# A nanobody against a Dyadobacter UspA domain-containing protein

Target sequence: MRTVVIPTDFTNEGIQIAEAIVREMRDEVRLIFTHLFHVADDIQDLLFSTYREKEYELVPEEFWEECRMLREAYPEISSIKIDFFYGNKLALLKNFLEYYETDLIAYSEQYGIPKLTKSSLDALPVLKKTGYMMINADMVRVSSLADAGGYR

Starting nanobody, numbered sequentially along the chain: EVQLVESGGGLVQPGRSLTLSCAASGFTIKYPEMGWYRQAPGKQRELVAAIQDEIIDYADSVKGRFTISRDNAKNSIYLQMNSLRPEDTALYYCAIDLGYSGALYGGGDPYYWGQGTQVTVSS

In silico complex, binder last:
């Protein structure tokens, strides 16, 4: 089983990244979709459950539906979760990734991770410093979909 | 204060059905992952079913027999258990998994548990 963290703006692009990675993998996959927020340099400014509710409101109902369809289309996906990261310190981000037992981080270099709010973290530079394996889905989709033949 | 109250357990014969209910208070259940877990005597607690919005997962041992559902208006989740077997005998717990973000800001374990409701499948 492999755990894949996918930082996303909760659009179809995140689903396409997930699909590309799942088709490339030869094992059961756990998917964690997330968005990274910073706060005013201090975790003490965070309010408890109210802030998480506000962040879940940023996830369109369409994205939830697409997650359900993705799970149905790919039985090798053992679970899909949506959670959020708050902070701008590398050590905190490593704790988040360790909690989920992350094996790799999947992203698209071309698309990036667009901000959802002004509190959104510029996530790719920080993620690249974690030392976790990162896979650029742009490279995977080209090699597995277009050139494999039989895909229509 | 977050509270989870399970109900609907009991003694039933094999092949019968039960519906478990879990009412949540002090918390809105719409977004967090919620689930049913069970613990048989001498065994570890295991996941039975989980739901987060549209995403539903089942343990292999219950697929096709059990159905999880959520009613946001009643702030409740349910477990419809059909074709019950003696192996389903266990204490059934409702739980909320707030994830890492919940643990980080709640100061501890991301899971909140109910007290459990006993299901006994015996002739």
């Amino acid at each position: 089983m492999r755990t894949v963290v996918i930082p996303t703006d909760f659009t179809n692009e995140g689903i396409q990244i997930a699909e590309a990675i799942v088709r490339e993998m030869r094992d059961e996959v756990r998917l964690i979709f997330t968005h990274l927020f910073h706060v005013a340099d201090d975790i003490q400014d965070l309010l408890f459950s109210t802030y998480r509710e506000k962040e879940y409101e940023l996830v369109p109902e369409e994205f939830w539906e697409e997650c359900r369809m993705l799970r149905e289309a790919y039985p090798e996906i053992s679970s899909i979760k949506i959670d959020f990261f708050y902070g701008n310190k590398l050590a905190l981000l490593k704790n988040f990734l360790e909690y989920y037992e992350t094996d790799l981080i999947a992203y698209s270099e071309q698309y990036g991770i667009p901000k959802l709010t002004k509190s959104s973290l510029d996530a790719l530079p920080v993620l690249k410093k974690t030392g976790y394996m990162m896979i650029n889905a742009d490279m995977v989709r080209v090699s597995s979909l277009a050139d494999a033949g039989g895909y229509r | 204060e977050v509270q989870l109250v399970e109900s609907g357990g009991g003694l039933v014969q094999p092949g019968r059905s039960l519906t478990l209910s879990c009412a949540a208070s002090g918390f809105t259940i719409k977004y967090p992952e919620m689930g049913w877990y069970r613990q048989a005597p001498g065994k570890q607690r295991e996941l039975v079913a989980a739901i987060q919005d549209e995403i539903i997962d089942y343990a292999d041992s219950v697929k096709g027999r059990f159905t999880i559902s959520r009613d946001n208006a009643k702030n409740s989740i349910y477990l419809q258990m059909n074709s019950l077997r003696p192996e389903d005998t266990a204490l059934y717990y409702c739980a909320i998994d707030l994830g890492y973000s919940g643990a980080l800001y709640g100061g501890g374990d991301p899971y909140y548990w109910g007290q459990g409701t006993q299901v006994t499948v015996s002739s």

All structures and binding effects described here are computed predictions, and none has been measured.

## CDR3 and CDR2 contacts

Trial 1 makes Y100→L in the binder's CDR3, where the tyrosine lies against target N95, F96 and Y99 and forms a backbone hydrogen bond to D83. Predicted affinity is lower, so the starting design remains the reference. Leucine still meets F96 and Y99, but N95 and the D83 bond are lost, which probably outweighs a new hydrogen bond from binder Q52 to the target's I82 backbone.

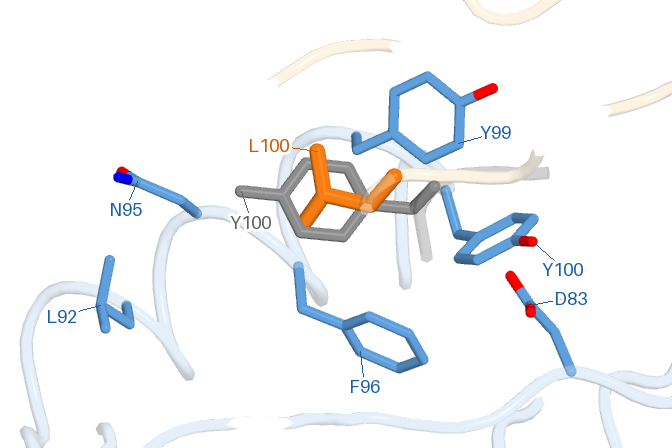
Binder Y100→L, with the old side chain gray, the new one orange, and target residues including D83, N95, F96 and Y99 blue. Here and below, any dashes link polar atoms that lie close in one sampled model; the text follows the consensus of the predictions, so the two can differ.

Trial 2 pairs T28→R in CDR1 with D57→G in CDR2. The threonine grazes target E53, and the aspartate forms a salt bridge with target R71. The variant is a far poorer predicted binder and is dropped. It cannot be placed reliably on the target, so loss of the R71 contact is only a possible cause, and neither mutation can be singled out.

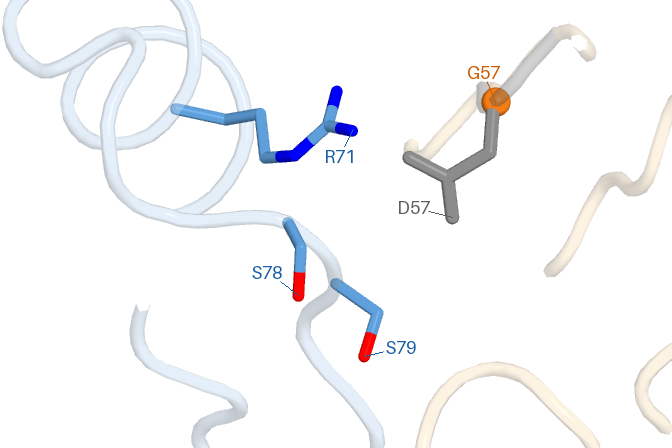
D57→G laid onto the reference pose, beside target R71, S78 and S79.

Trial 3 combines D53→Y with Y100→F. Binder D53 rests on target W64 near the like-charged E61, while binder Y100 contacts target D83, N95, F96 and Y99. Predicted affinity is higher, and this becomes the reference. Y53 keeps W64, and F100 adds target F85 and L92. Binder Q52 gains its bond to I82, while binder E54 loosens from target W64 and R68. Less charge repulsion and more hydrophobic contact may both contribute.

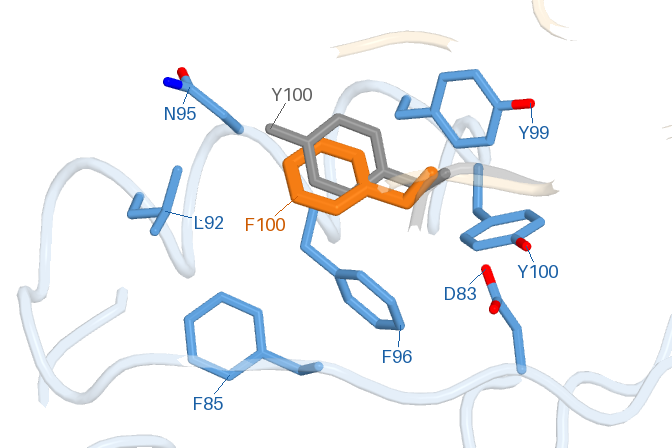
Y100→F among target D83, F85, L92, N95, F96 and Y99.

Trial 4 makes E54→I in CDR2, replacing a glutamate that now only brushes target R68. The result is a better predicted binder and is carried forward. Isoleucine settles against target W64, E65 and R68, while binder Y31 gains contact with W64 and binder Y53 with E61. A nonpolar side chain probably suits the tryptophan ring and the carbon stems of its charged neighbours, and it avoids placing an acid near E65.

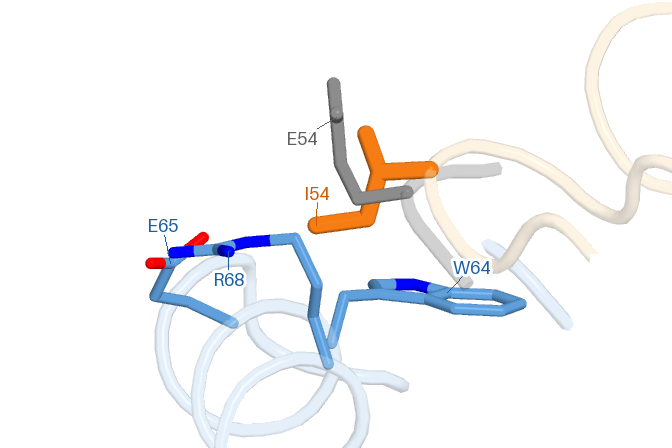
E54→I beside target W64, E65 and R68.

## CDR3 and the target's hydrophobic surface

Trial 5 tries D97→L and F100→Y. Binder D97 pairs with the charge of target K81, and F100 sits among target F85, L92, N95, F96 and Y99. Predicted affinity is about the same, and the reference stands. L97 hardly reaches K81, the tyrosine gives up F85 and L92, and binder L104 also leaves L92. These contacts appear dispensable, unless the two mutations offset each other.

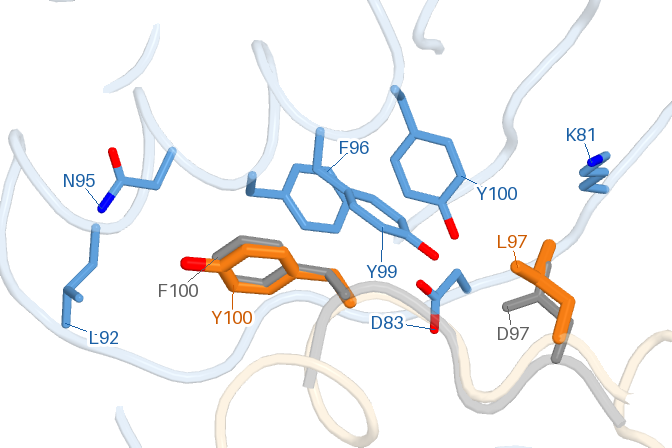
D97→L and F100→Y with target K81, D83, L92, N95, F96 and Y99.

Trial 6 joins D57→N, at the salt bridge with target R71, to Y105→F, whose tyrosine touches target I43. There is little change in predicted affinity, and neither is kept. N57 hydrogen-bonds to R71 and touches target S79, F105 moves to target L47, and binder S101 meets target Y86. A neutral polar partner for R71 seems able to stand in for the charged one.

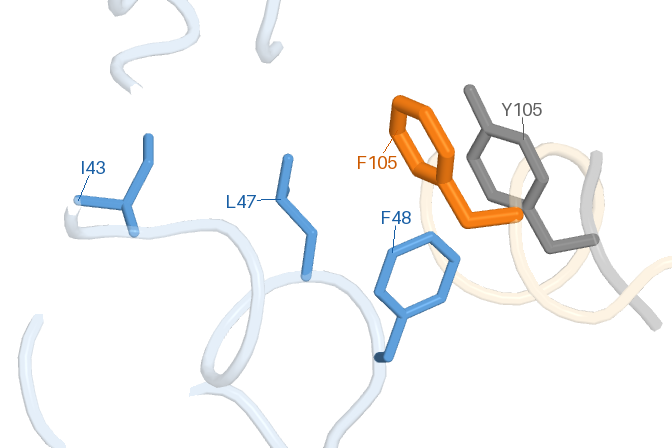
Y105→F near target I43, L47 and F48.

Trial 7 takes Y105→F alone, again starting from its contact with target I43. The variant is a comparable predicted binder, so tyrosine stays. Phenylalanine touches both I43 and target L47, while binder L104 loses target L92. The hydroxyl apparently adds little in this pose.

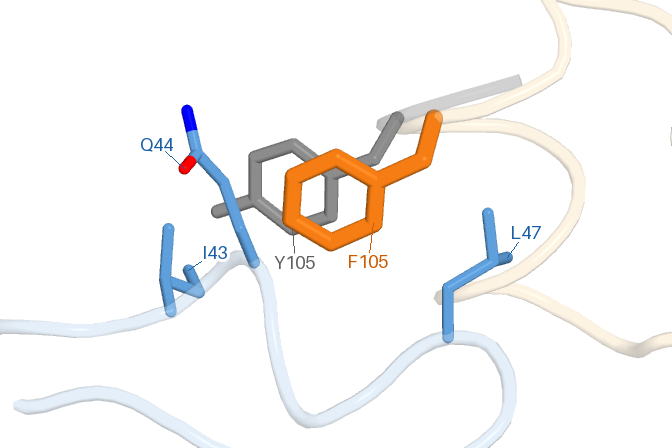
Y105→F near target I43, Q44 and L47.

Trial 8 makes F100→M and S101→G. The phenylalanine occupies the target patch around F85, L92 and F96, and the serine skims target L46, R52 and Y86. Predicted affinity is higher, and both mutations enter the reference. The pose shifts: M100 keeps the backbone bond to target D83 and lies against target F96, Y99 and Y100, while G101 sits lightly along target residues 83–86. Binder L104 gains target F85 and F96, and binder Y105 gains target V39. A flexible side chain next to a glycine may let the loop seat more closely, though their separate shares are unknown.

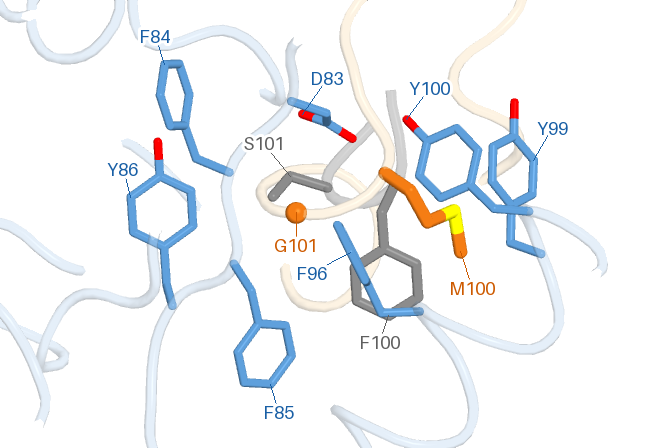
F100→M and S101→G with target D83, F85, Y86, F96, Y99 and Y100.

## CDR2 on the target's W64 helix

Trial 9 makes I54→V, shortening the side chain that covers target W64, E65 and R68. Predicted affinity holds roughly level, and isoleucine is retained. Valine loses E65 but keeps the other two, suggesting that a smaller branched hydrophobe does most of the same work.

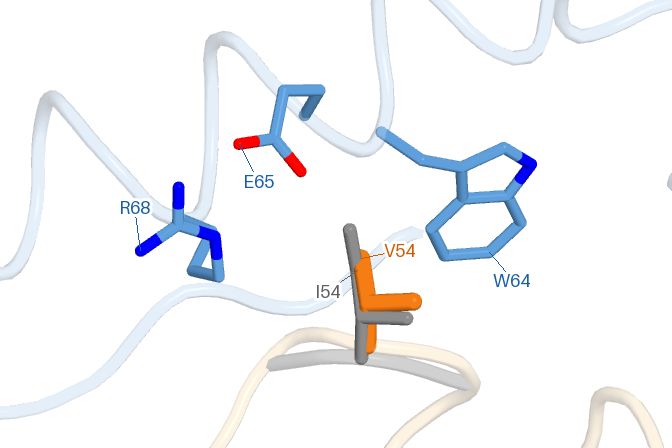
I54→V beside target W64, E65 and R68.

## Along the CDR3 loop

Trial 10 combines M100→Y with P110→G. Both old residues touch target Y99, and the methionine also meets target F96 and Y100. Predicted affinity is much lower, and the pair is discarded. The tyrosine keeps the D83 bond but trades target Y100 for N95, and G110 scarcely reaches Y99. Binder G99, A103 and D109 gain contacts with Y99, while CDR2 loses packing against target I82, R68 and S79. Since tyrosine is accommodated in earlier designs, lost proline rigidity is a plausible cause, but it is not tested alone.

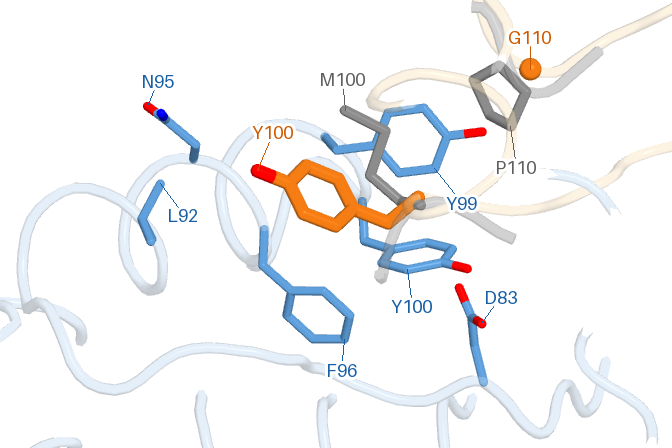
M100→Y and P110→G with target D83, N95, F96, Y99 and Y100.

Trial 11 introduces G101→P and G102→A. The first glycine lightly contacts target residues 83–86 and F96, and the second L46 and Y86. This is a poorer predicted binder, so both glycines remain. Proline rests on Y86, alanine grazes target L47, and binder L104 loses target L92. Together the mutations may restrict the backbone shapes that seat the loop.

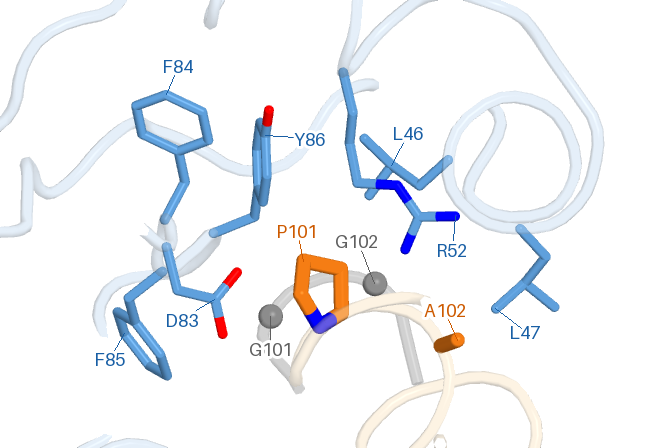
G101→P and G102→A near target L46, L47, F85 and Y86.

Trial 12 makes M100→D, putting a charge where methionine meets target F96, Y99 and Y100. Predicted affinity is essentially unchanged, and methionine stays. In a shifted pose, aspartate keeps the backbone bond to target D83, touches F85 and Y86, and hydrogen-bonds to the Y86 backbone. Binder L104 exchanges target F85, L92 and F96 for L46, and binder D97 approaches the like-charged D83. The new contacts seem to compensate, so the backbone bond may matter more here than any one side chain.

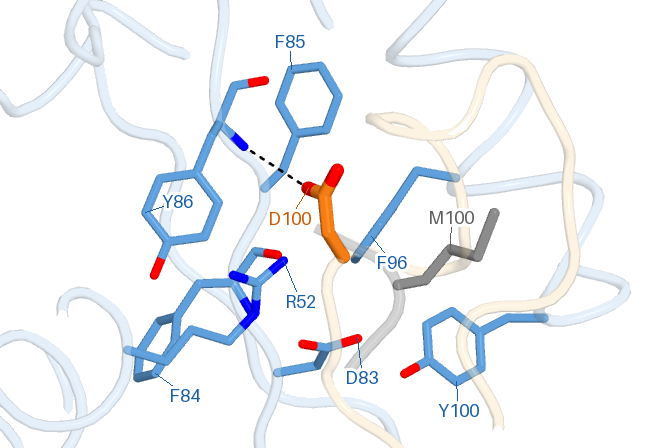
M100→D with target D83, F85, Y86, F96 and Y100.

Trial 13 makes Y112→V at the end of CDR3, where the tyrosine has no consistent target contact. Predicted affinity is lower, and the mutation is set aside. Valine makes no steady contact either, though binder M100 loses target Y100. The local contacts do not explain the result; the tyrosine may support the loop's shape.

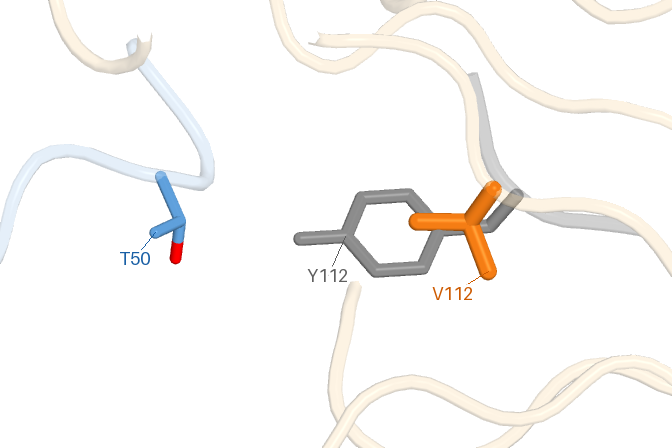
Y112→V with target T50.

## CDR1 contacts

Trial 14 tests Y31→F on a ring that lies against target E53, Y56, E57 and W64. The variant is a poorer predicted binder and is not kept. Phenylalanine loses E53, and binder Y105 loses target V39. The hydroxyl may help the ring reach the polar edge of this patch.

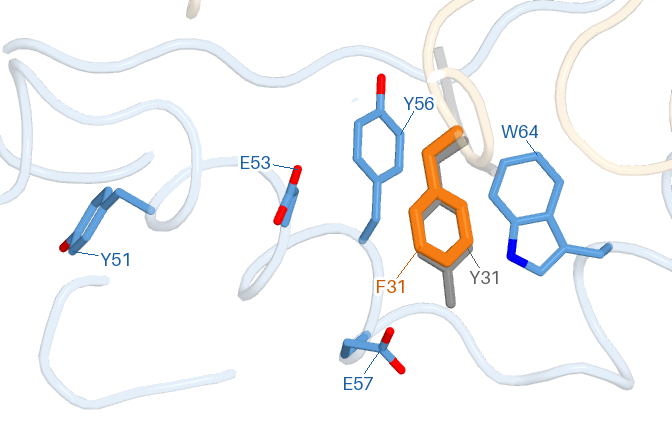
Y31→F among target E53, Y56, E57 and W64.

Trial 15 makes E33→N, where the glutamate both leans on target K81 and forms a salt bridge with it. Predicted affinity is similar, leaving the reference in place. Asparagine still touches K81 without the charge pairing, and binder D97 swaps its own K81 bridge for a hydrogen bond to target Y99. The bridges to K81 therefore look replaceable.

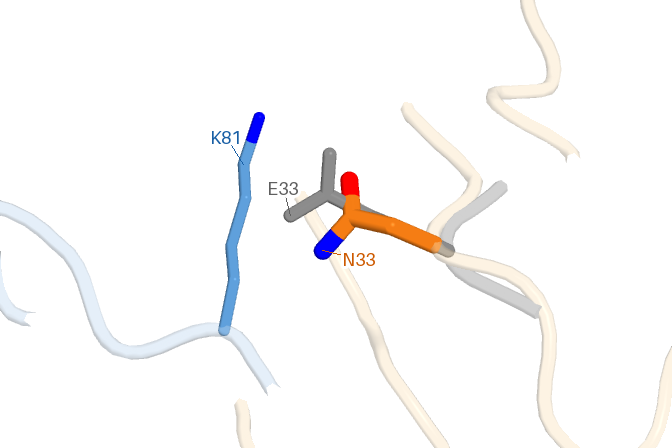
E33→N beside target K81.

## The whole interface

The best design comes from trial 8 and carries D53→Y, E54→I, Y100→M and S101→G. It is a far better predicted binder than the start, with a confidently modelled interface.

Final sequence: EVQLVESGGGLVQPGRSLTLSCAASGFTIKYPEMGWYRQAPGKQRELVAAIQYIIIDYADSVKGRFTISRDNAKNSIYLQMNSLRPEDTALYYCAIDLGMGGALYGGGDPYYWGQGTQVTVSS

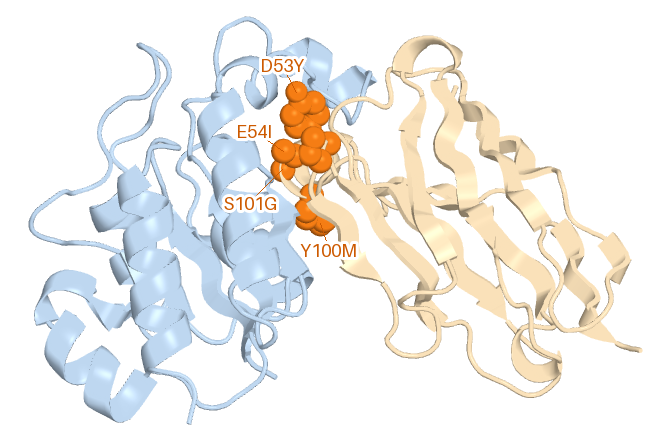
The final complex, with the target pale blue, the binder pale orange and the side chains that differ from the start as orange spheres.

Around target W64, the predictions favor uncharged binder residues: tyrosines at 31 and 53, and isoleucine or valine at 54, alongside the unvaried Q52 and I55. Target R71 appears to want a polar partner at binder position 57, either aspartate or asparagine.

In CDR3, they favor a residue at 100 that preserves the backbone bond to target D83, with methionine and aspartate comparable when followed by two glycines. Binder L104 and an aromatic residue at 105 cover the target's hydrophobic surface, while P110 rests on target Y99. The salt bridges to target K81 seem less important.

The predictions argue against glutamate at binder position 54, phenylalanine at 31, valine at 112 and, in the starting loop, leucine at 100. They also disfavor proline and alanine together at 101 and 102. The largest predicted losses come from the two paired changes that include glycine in place of D57 or P110.